A nanobody against V-type ATP synthase subunit F

The nanobody covers a surface of V-type ATP synthase subunit F, from a Nitrososphaeria archaeon, where a strand and neighbouring helices present a hydrophobic patch among arginines and glutamates. All structures and binding outcomes here are computed, and none is measured.

Target sequence: MRVAAIGDRSFTALWRLVGAEAFEANSDEEVRGILERVLRSGEYSALIIPERLLDRVNEVRSELHLEEQIEPVVVFVPEPGLGKRAEDLRRRISLAMGVEVHV

Starting binder: QVQLQESGGGLVQAGGSLRLSCAASERNPIFYAMGWFRQGPGKEREFAAAIGEFSGKTYYADSVKGRFTISRDNDKNTVYLQMNSLKPDDTAVYYCAAVRSTSNGELREPGVYDYWGQGTQVTVSS

Modelled complex:
Amino acid sequence: MRVAAIGDRSFTALWRLVGAEAFEANSDEEVRGILERVLRSGEYSALIIPERLLDRVNEVRSELHLEEQIEPVVVFVPEPGLGKRAEDLRRRISLAMGVEVHV
Amino acid sequence: QVQLQESGGGLVQAGGSLRLSCAASERNPIFYAMGWFRQGPGKEREFAAAIGEFSGKTYYADSVKGRFTISRDNDKNTVYLQMNSLKPDDTAVYYCAAVRSTSNGELREPGVYDYWGQGTQVTVSS
Repeated sequence: MRVAAIGDRSFTALWRLVGAEAFEANSDEEVRGILERVLRSGEYSALIIPERLLDRVNEVRSELHLEEQIEPVVVFVPEPGLGKRAEDLRRRISLAMGVEVHV
Repeated sequence: QVQLQESGGGLVQAGGSLRLSCAASERNPIFYAMGWFRQGPGKEREFAAAIGEFSGKTYYADSVKGRFTISRDNDKNTVYLQMNSLKPDDTAVYYCAAVRSTSNGELREPGVYDYWGQGTQVTVSS
């Protein structure tokens, strides 16, 4: 089971500590290149990315026609300093809409 | 298991050129970076060149800058070192190296690399 993490240096360093293969990316071009290789390889069970890259992952999946693949499972992770804010926002949205919302 | 295999070494006269190749044994491997190191007779292994797989950024030792060019092909399982204007001091065993993921060190440092080839001999006669 191989797990990839893609993001800036602080994000990837965090996930490298728990055994993910870390891929530091500091430009849109680097993010796209790593995503394409990881998604096409068939070697990864999970892909960990910061939530700000959600749209980029969806773009690459669509370009590669990979929307229906089961693996890698893509895990969108809040930035370390934003996790509590995101949870609070999710609760406030859920209360306002009367439904449970995952953000 | 990933293995790296160098090729293209040999004997060449000073002023000549050689092109080294390094192929990964694992089909469609994913490396963060690849590089070349060399070890001359009686010397420690030293950095020659490196390339970031996704950035395309290249790095060179001062001793080879302007004469050596590192590149990769589009299938991303082979890296090349074009060596021009060779000097007798370039005589060494040349090692290919790769790192699968981001590390805490710089690509010029041999301790950063996880995988190493067996080496190919380059001999430059005067």

Numbering is sequential along each chain and follows no antibody scheme. Swaps always name binder residues, and CDR1, CDR2 and CDR3 are the binder's variable loops. Each trial is made from, and compared with, the best design so far, and only predicted improvements carry forward.

Q: In CDR3, Asn104 hydrogen-bonds to target Arg16, while Leu107 has no steady contact. What is the predicted binding outcome of p.Asn104Gly + p.Leu107Ile?

A: Greatly impaired binding is predicted, so neither swap is kept. No reliable bound position emerges, leaving the cause unclear.

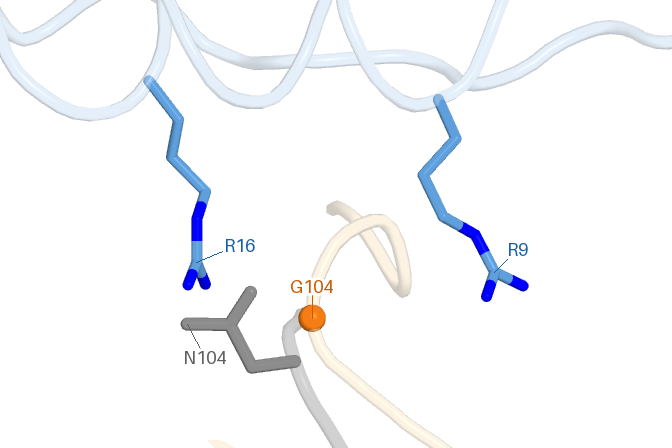
Swap p.Asn104Gly near target Arg9 and Arg16, with old side chains gray, new ones orange and target residues blue. Throughout, dashed lines are the polar contacts of just the one model drawn; the text counts only contacts that most of the models share.

Q: CDR3's Thr102 packs against target Ala22 and Glu24 and hydrogen-bonds to their backbone; both it and Asn104 bond to target Arg16. Is p.Thr102Ser + p.Asn104Gly harmful or helpful?

A: Helpful, by prediction, and both swaps carry forward. Ser102 keeps the hydrogen bonds without the packing, and Gly104 only grazes target Arg9 and Arg16. A smaller hydroxyl side chain and a flexible glycine may let the loop settle against the strand. Gly104 is thus acceptable, at least alongside Ser102.

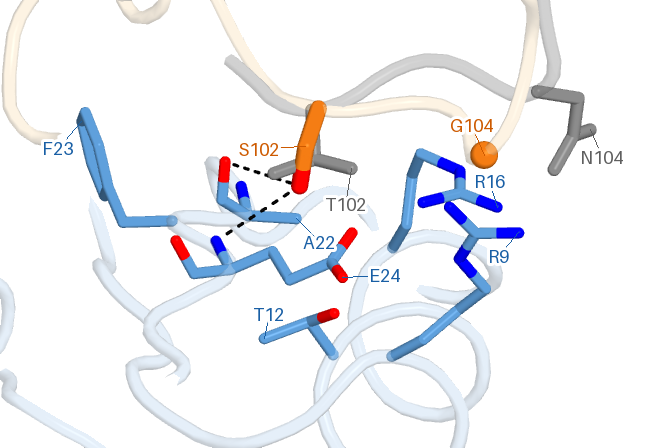
Swaps p.Thr102Ser + p.Asn104Gly near target Arg16, Ala22 and Glu24.

Q: CDR1's Tyr32 rests on target Phe23 and Glu24, and CDR2's Ser55 brushes target Glu30. What affinity change is expected for p.Tyr32Ile + p.Ser55Asp?

A: A large predicted decrease, with no dependable pose. Losing the aromatic ring, or bringing an acid near a glutamate, could be responsible.

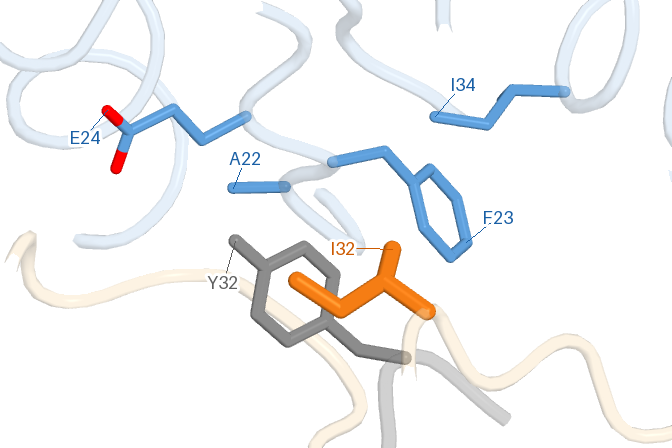
Swap p.Tyr32Ile near target Phe23 and Glu24.

Q: Binder Tyr32 covers target Phe23 and Glu24, while CDR3's Arg100 lies against target Glu21. Would p.Tyr32Lys + p.Arg100Asn likely compromise the binder's hold?

A: Yes, severely in the prediction, which cannot place the binder reliably. Both swaps may remove packing along the target strand.

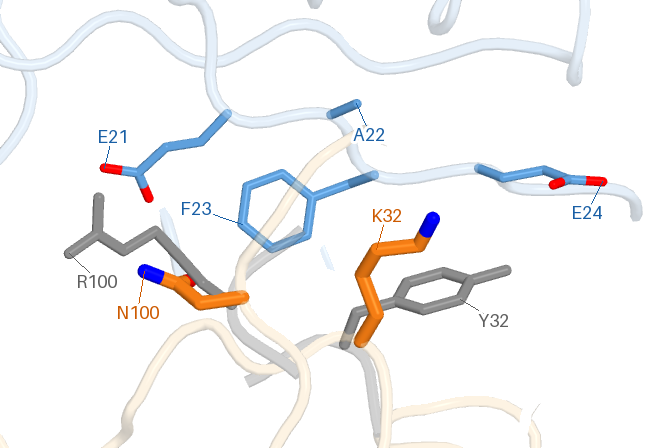
Swaps p.Tyr32Lys + p.Arg100Asn, laid onto the earlier pose, near target Glu21 and Phe23.

Q: CDR1's Ile30 nestles among target Phe23, Arg37, Val38 and Tyr44, and binder Ser55 skims target Glu30. Could you tell me whether p.Ile30Leu + p.Ser55Ala improves predicted affinity?

A: No, predicted affinity drops steeply and the pose becomes uncertain. Isoleucine's branching or serine's hydroxyl may matter, but the contacts do not explain so large an effect.

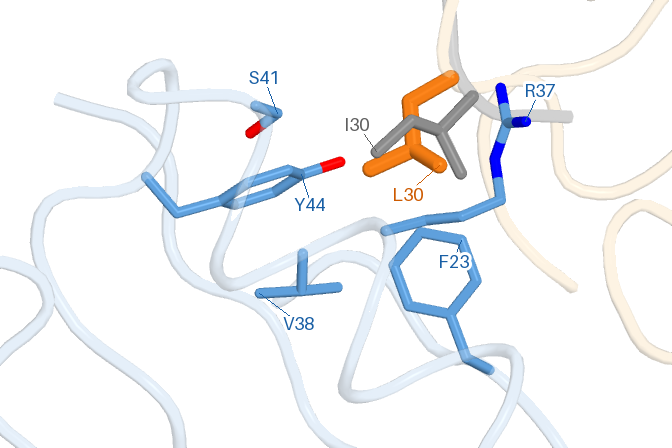
Swap p.Ile30Leu near target Phe23, Val38 and Tyr44.

Q: In CDR3, Ser102 hydrogen-bonds to target Arg16, Ala22 and Glu24, and Ser103 grazes that arginine. Does p.Ser102Val + p.Ser103Leu reduce computed binding?

A: Yes, computed binding falls greatly, without a settled pose. Valine lacks the hydroxyl that bonds to the target backbone, a plausible cost, though leucine may contribute.

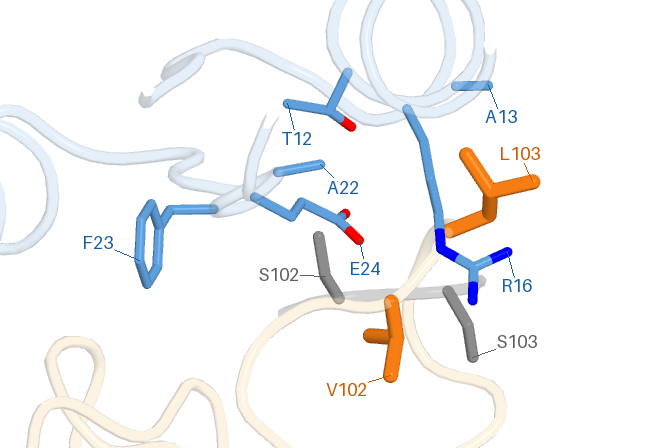
Swaps p.Ser102Val + p.Ser103Leu near target Arg16, Ala22 and Glu24.

Q: Binder Tyr32 and Ser102 meet the target's Ala22 to Glu24 stretch through packing and hydrogen bonds respectively. How would you characterise the outcome of p.Tyr32His + p.Ser102Gly?

A: Severely impaired binding is predicted, with no trustworthy placement. A smaller ring and a missing serine hydroxyl may loosen two holds on one strand.

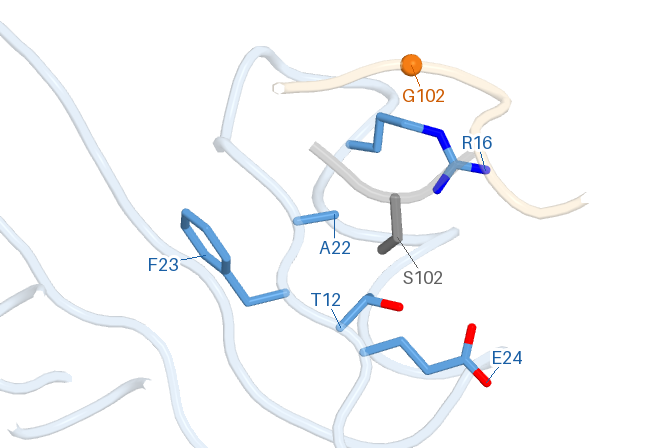
Swap p.Ser102Gly, laid onto the earlier pose, near target Ala22 and Glu24.

Q: Binder Ile30 sits in the hydrophobic patch, and CDR2's Glu53 forms a salt bridge with target Arg37. Is p.Ile30Ala + p.Glu53Asp harmful or helpful?

A: Very harmful in the prediction, which finds no convincing complex. Both side chains shorten and may no longer reach their partners.

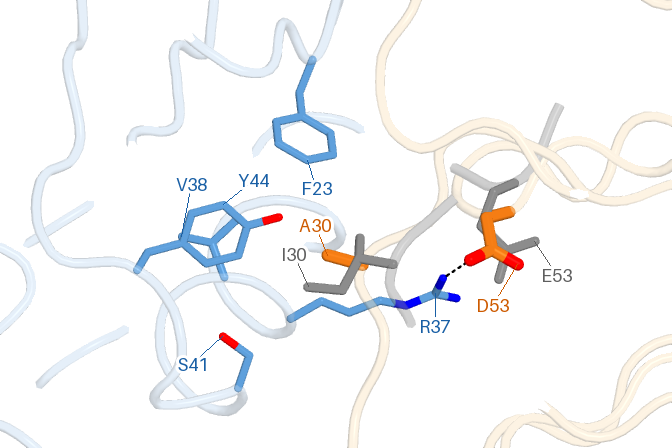
Swaps p.Ile30Ala + p.Glu53Asp near target Phe23, Arg37 and Tyr44.

Q: The backbone of CDR1's Pro29 hydrogen-bonds to target Arg37, and CDR2's Phe54 lies on target Phe23, Gly33, Ile34 and Arg37. Would p.Pro29Lys + p.Phe54Ile likely compromise the hold?

A: Yes, the modelled hold is far weaker and its geometry unresolved. Lysine may repel the arginine, and isoleucine may cover the helix less well than a flat ring.

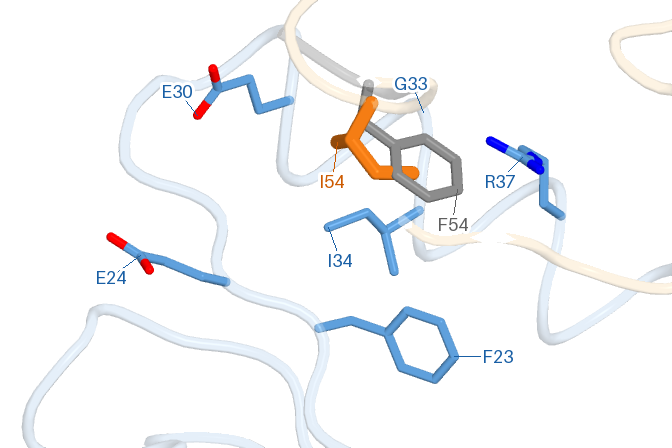
Swap p.Phe54Ile near target Gly33, Ile34 and Arg37.

Q: Neither CDR1's Phe31 nor CDR3's Gly105 touches the target steadily. What affinity change is expected for p.Phe31Ile + p.Gly105Asp?

A: An increase is predicted, and both swaps join the best design so far. Asp105 forms a salt bridge with target Arg9, while Ile31 brushes target Arg37. Binder Arg100 gains a salt bridge to target Glu21 and packing against target Arg2. Binder Ile30 trades target Val38 for Ser41, and binder Phe54 leaves target Phe23. The added charge pairs probably help, though neither swap is tested alone.

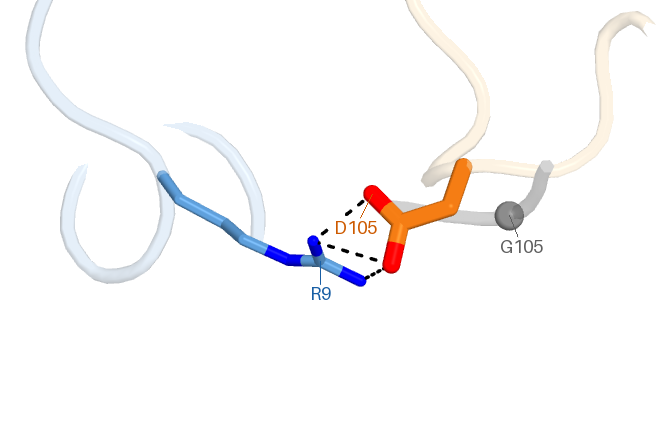
Swap p.Gly105Asp near target Arg9.

Q: Binder Ser102 still bonds to the target strand, and Ser103 skims target Arg16. Could you say whether p.Ser102Tyr + p.Ser103Asn improves predicted affinity?

A: No, predicted affinity drops sharply, with no reliable pose. Tyrosine has a hydroxyl, but its bulky ring probably holds that group too far out to replace serine's.

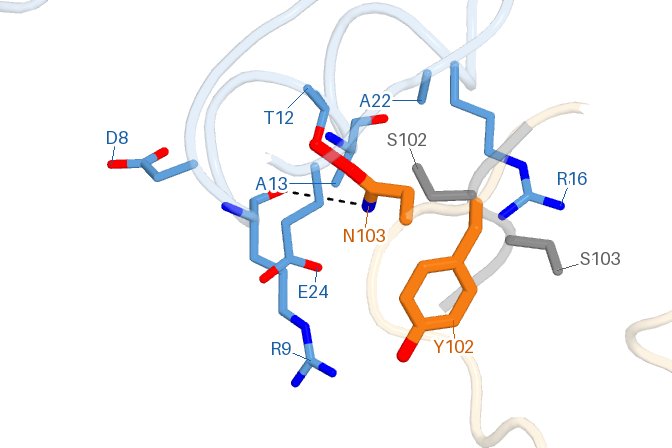
Swaps p.Ser102Tyr + p.Ser103Asn near target Arg16, Ala22 and Glu24.

Q: Binder Glu53 pairs with target Arg37, and binder Ser102 bonds to target Arg16, Ala22 and Glu24. Does p.Glu53Pro + p.Ser102Thr reduce computed binding?

A: Yes, computed binding is far weaker and the placement uncertain. Proline cannot form the salt bridge and may distort CDR2. Threonine is the starting residue, but its pairing with Gly104 also fares badly in the first trial, so it remains suspect.

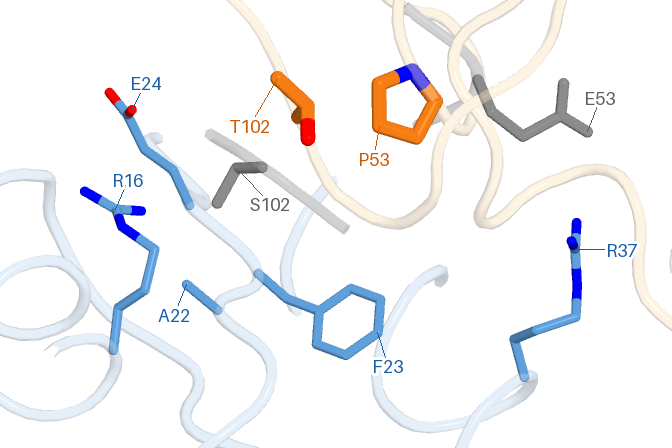
Swaps p.Glu53Pro + p.Ser102Thr, laid onto the earlier pose, near target Ala22 and Arg37.

Q: Binder Pro29 bonds through its backbone to target Arg37, and binder Ser55 now rests against target Glu30. What outcome is predicted for p.Pro29Met + p.Ser55Asp?

A: Greatly impaired binding is predicted, without a clear pose. Losing proline's rigidity may unsettle CDR1, and aspartate may repel the glutamate.

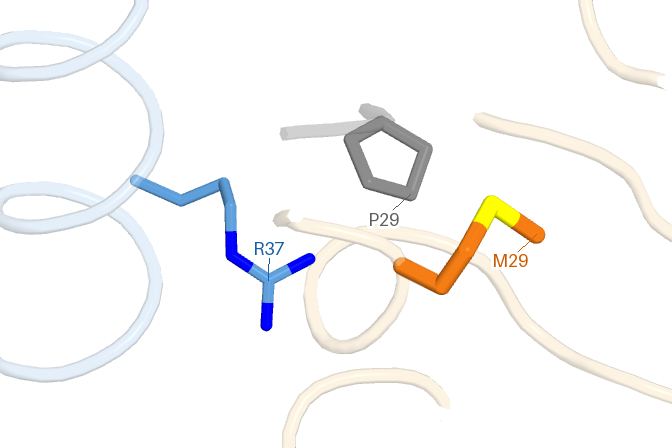
Swap p.Pro29Met, laid onto the earlier pose, near target Arg37.

Q: In CDR3, Ser101 sits against target Glu21 and Phe23, and Ser103 lightly touches target Arg16. Is p.Ser101Tyr + p.Ser103Glu harmful or helpful?

A: Very harmful by prediction, with no dependable complex. Tyrosine may crowd the strand, though the glutamate's effect cannot be separated.

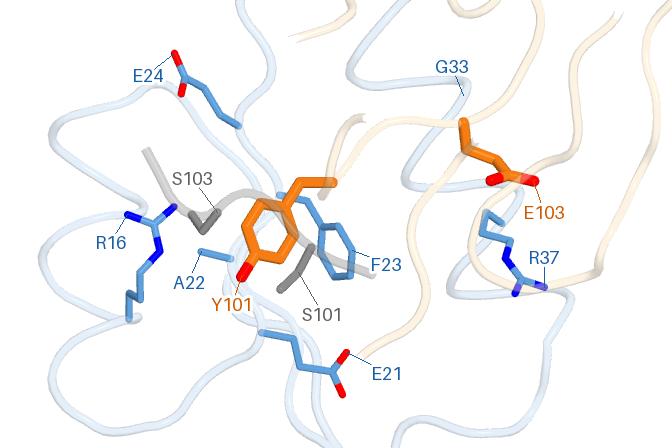
Swaps p.Ser101Tyr + p.Ser103Glu near target Arg16, Glu21 and Phe23.

Q: Binder Ile30 contacts target Phe23, Arg37, Ser41 and Tyr44, while binder Ser102 bonds to the strand. Would p.Ile30Thr + p.Ser102Asn likely compromise the hold?

A: Yes, the predicted hold weakens greatly, and no pose is convincing. Threonine offers less hydrophobic surface, and asparagine may be too long to reproduce serine's bonds.

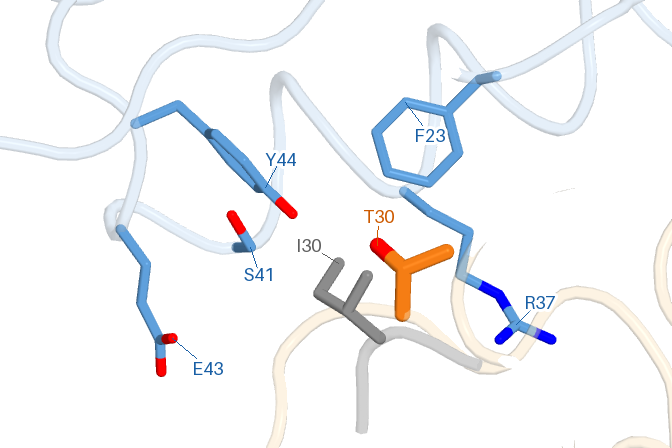
Swap p.Ile30Thr near target Phe23, Arg37 and Tyr44.

Q: With binder Ile30 in that patch and Ser102 on that strand, what affinity change is expected for p.Ile30Gln + p.Ser102His?

A: A large predicted decrease, leaving the complex unresolved. A polar amide may suit the patch poorly, and histidine may crowd the target backbone.

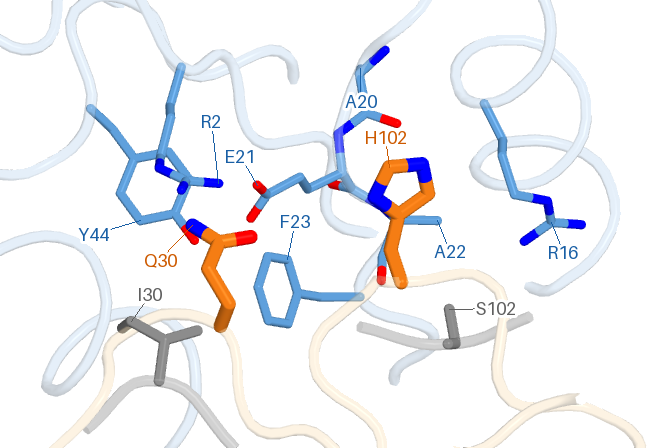
Swaps p.Ile30Gln + p.Ser102His, laid onto the earlier pose, near target Ala22, Phe23 and Tyr44.

Q: Binder Ile30 and Glu53 both engage target Arg37, by packing and by charge respectively. Would you tell me whether p.Ile30Leu + p.Glu53Trp improves predicted affinity?

A: No, predicted affinity drops. Leu30 keeps target Phe23, Arg37 and Tyr44 but loses Ser41, and Trp53 only grazes the arginine. Binder Arg100 also stops packing against target Arg2. A new hydrogen bond from binder Asn77 to target Arg37 apparently cannot offset the lost salt bridge and packing.

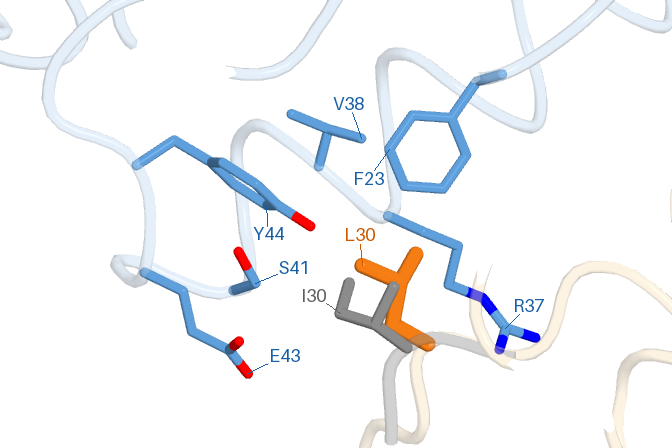
Swap p.Ile30Leu near target Phe23, Arg37, Ser41 and Tyr44.

Q: Binder Phe54 covers the target helix at Gly33, Ile34 and Arg37, and binder Ser101 rests against target Glu21 and Phe23. Does p.Phe54Met + p.Ser101Asn reduce computed binding?

A: Yes, computed binding is far weaker, with no reliable placement. Flexible methionine may fit the helix less well than a flat ring, and asparagine may need more room than the strand allows.

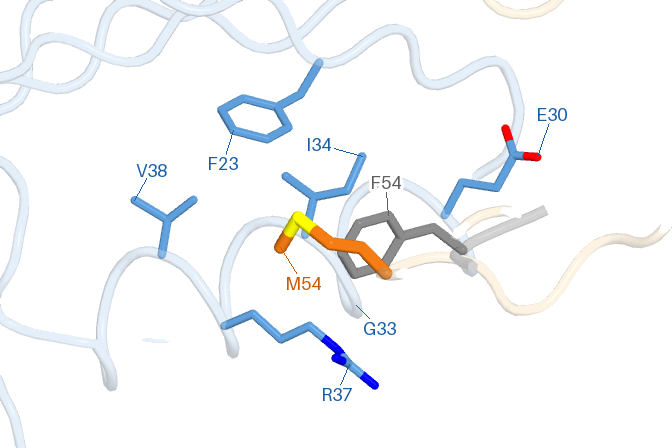
Swap p.Phe54Met near target Gly33, Ile34 and Arg37.

Q: Binder Glu53 bridges to target Arg37, and binder Ser102 bonds to target Arg16, Ala22 and Glu24. How would you characterise the binding outcome of p.Glu53Leu + p.Ser102Val?

A: Greatly impaired binding is predicted. Leu53 has no steady contact, and Val102 merely brushes target Arg16 and Ala22. Binder Pro29 loses its bond to target Arg37, and binder Arg100 its packing against target Glu21. Binder Ile30 regains target Val38 and binder Glu106 pairs with target Arg16, but the lost polar contacts probably outweigh these gains.

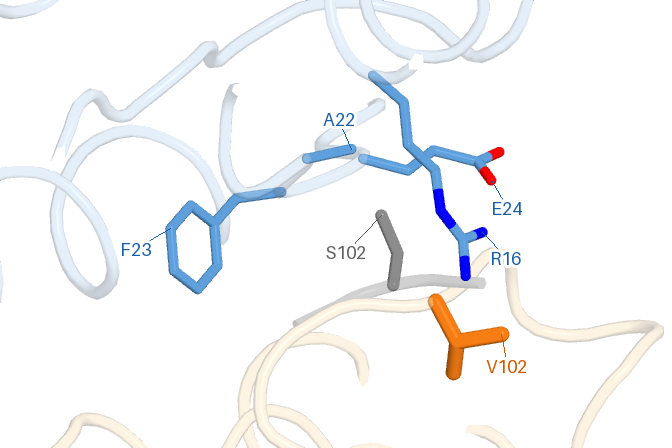
Swap p.Ser102Val near target Arg16, Ala22 and Glu24.

The best design overall carries p.Phe31Ile + p.Thr102Ser + p.Asn104Gly + p.Gly105Asp. It is predicted to bind far better than the starting nanobody, with moderate confidence in its modelled interface.

Final binder: QVQLQESGGGLVQAGGSLRLSCAASERNPIIYAMGWFRQGPGKEREFAAAIGEFSGKTYYADSVKGRFTISRDNDKNTVYLQMNSLKPDDTAVYYCAAVRSSSGDELREPGVYDYWGQGTQVTVSS

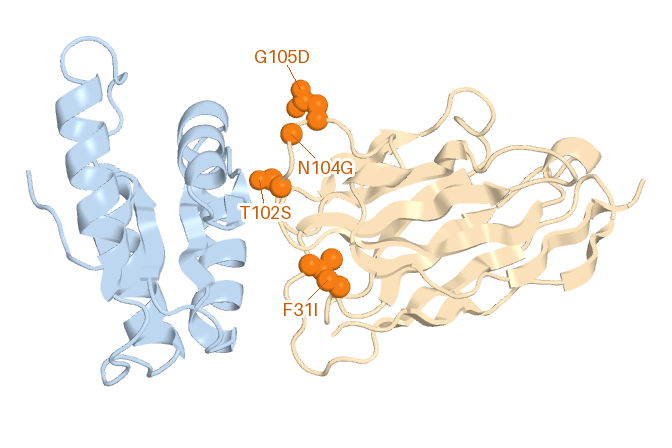
The whole final complex, with the target pale blue, the binder pale orange and the side chains that differ from the start as orange spheres.

Along the target strand, the predictions favor a small hydroxyl side chain at binder position 102, where serine bonds to the backbone of target Ala22 and Glu24. Beside it they favor the binder's small Ser101 and aromatic Tyr32. Around target Arg37, they favor the binder's rigid Pro29, branched hydrophobic Ile30, long acidic Glu53 and flat Phe54. Further charge pairs complete the interface: binder Arg100 with target Glu21 and Glu43, and binder Asp105 with target Arg9.

The predictions argue against bulk at binder positions 101 and 102, losing the hydroxyl at 102, small or polar residues at 30, removing the acid at 53, replacing the rings at 32 and 54, and placing an acid at 55 beside target Glu30. Because every trial pairs two swaps, each of these single-position preferences remains an inference.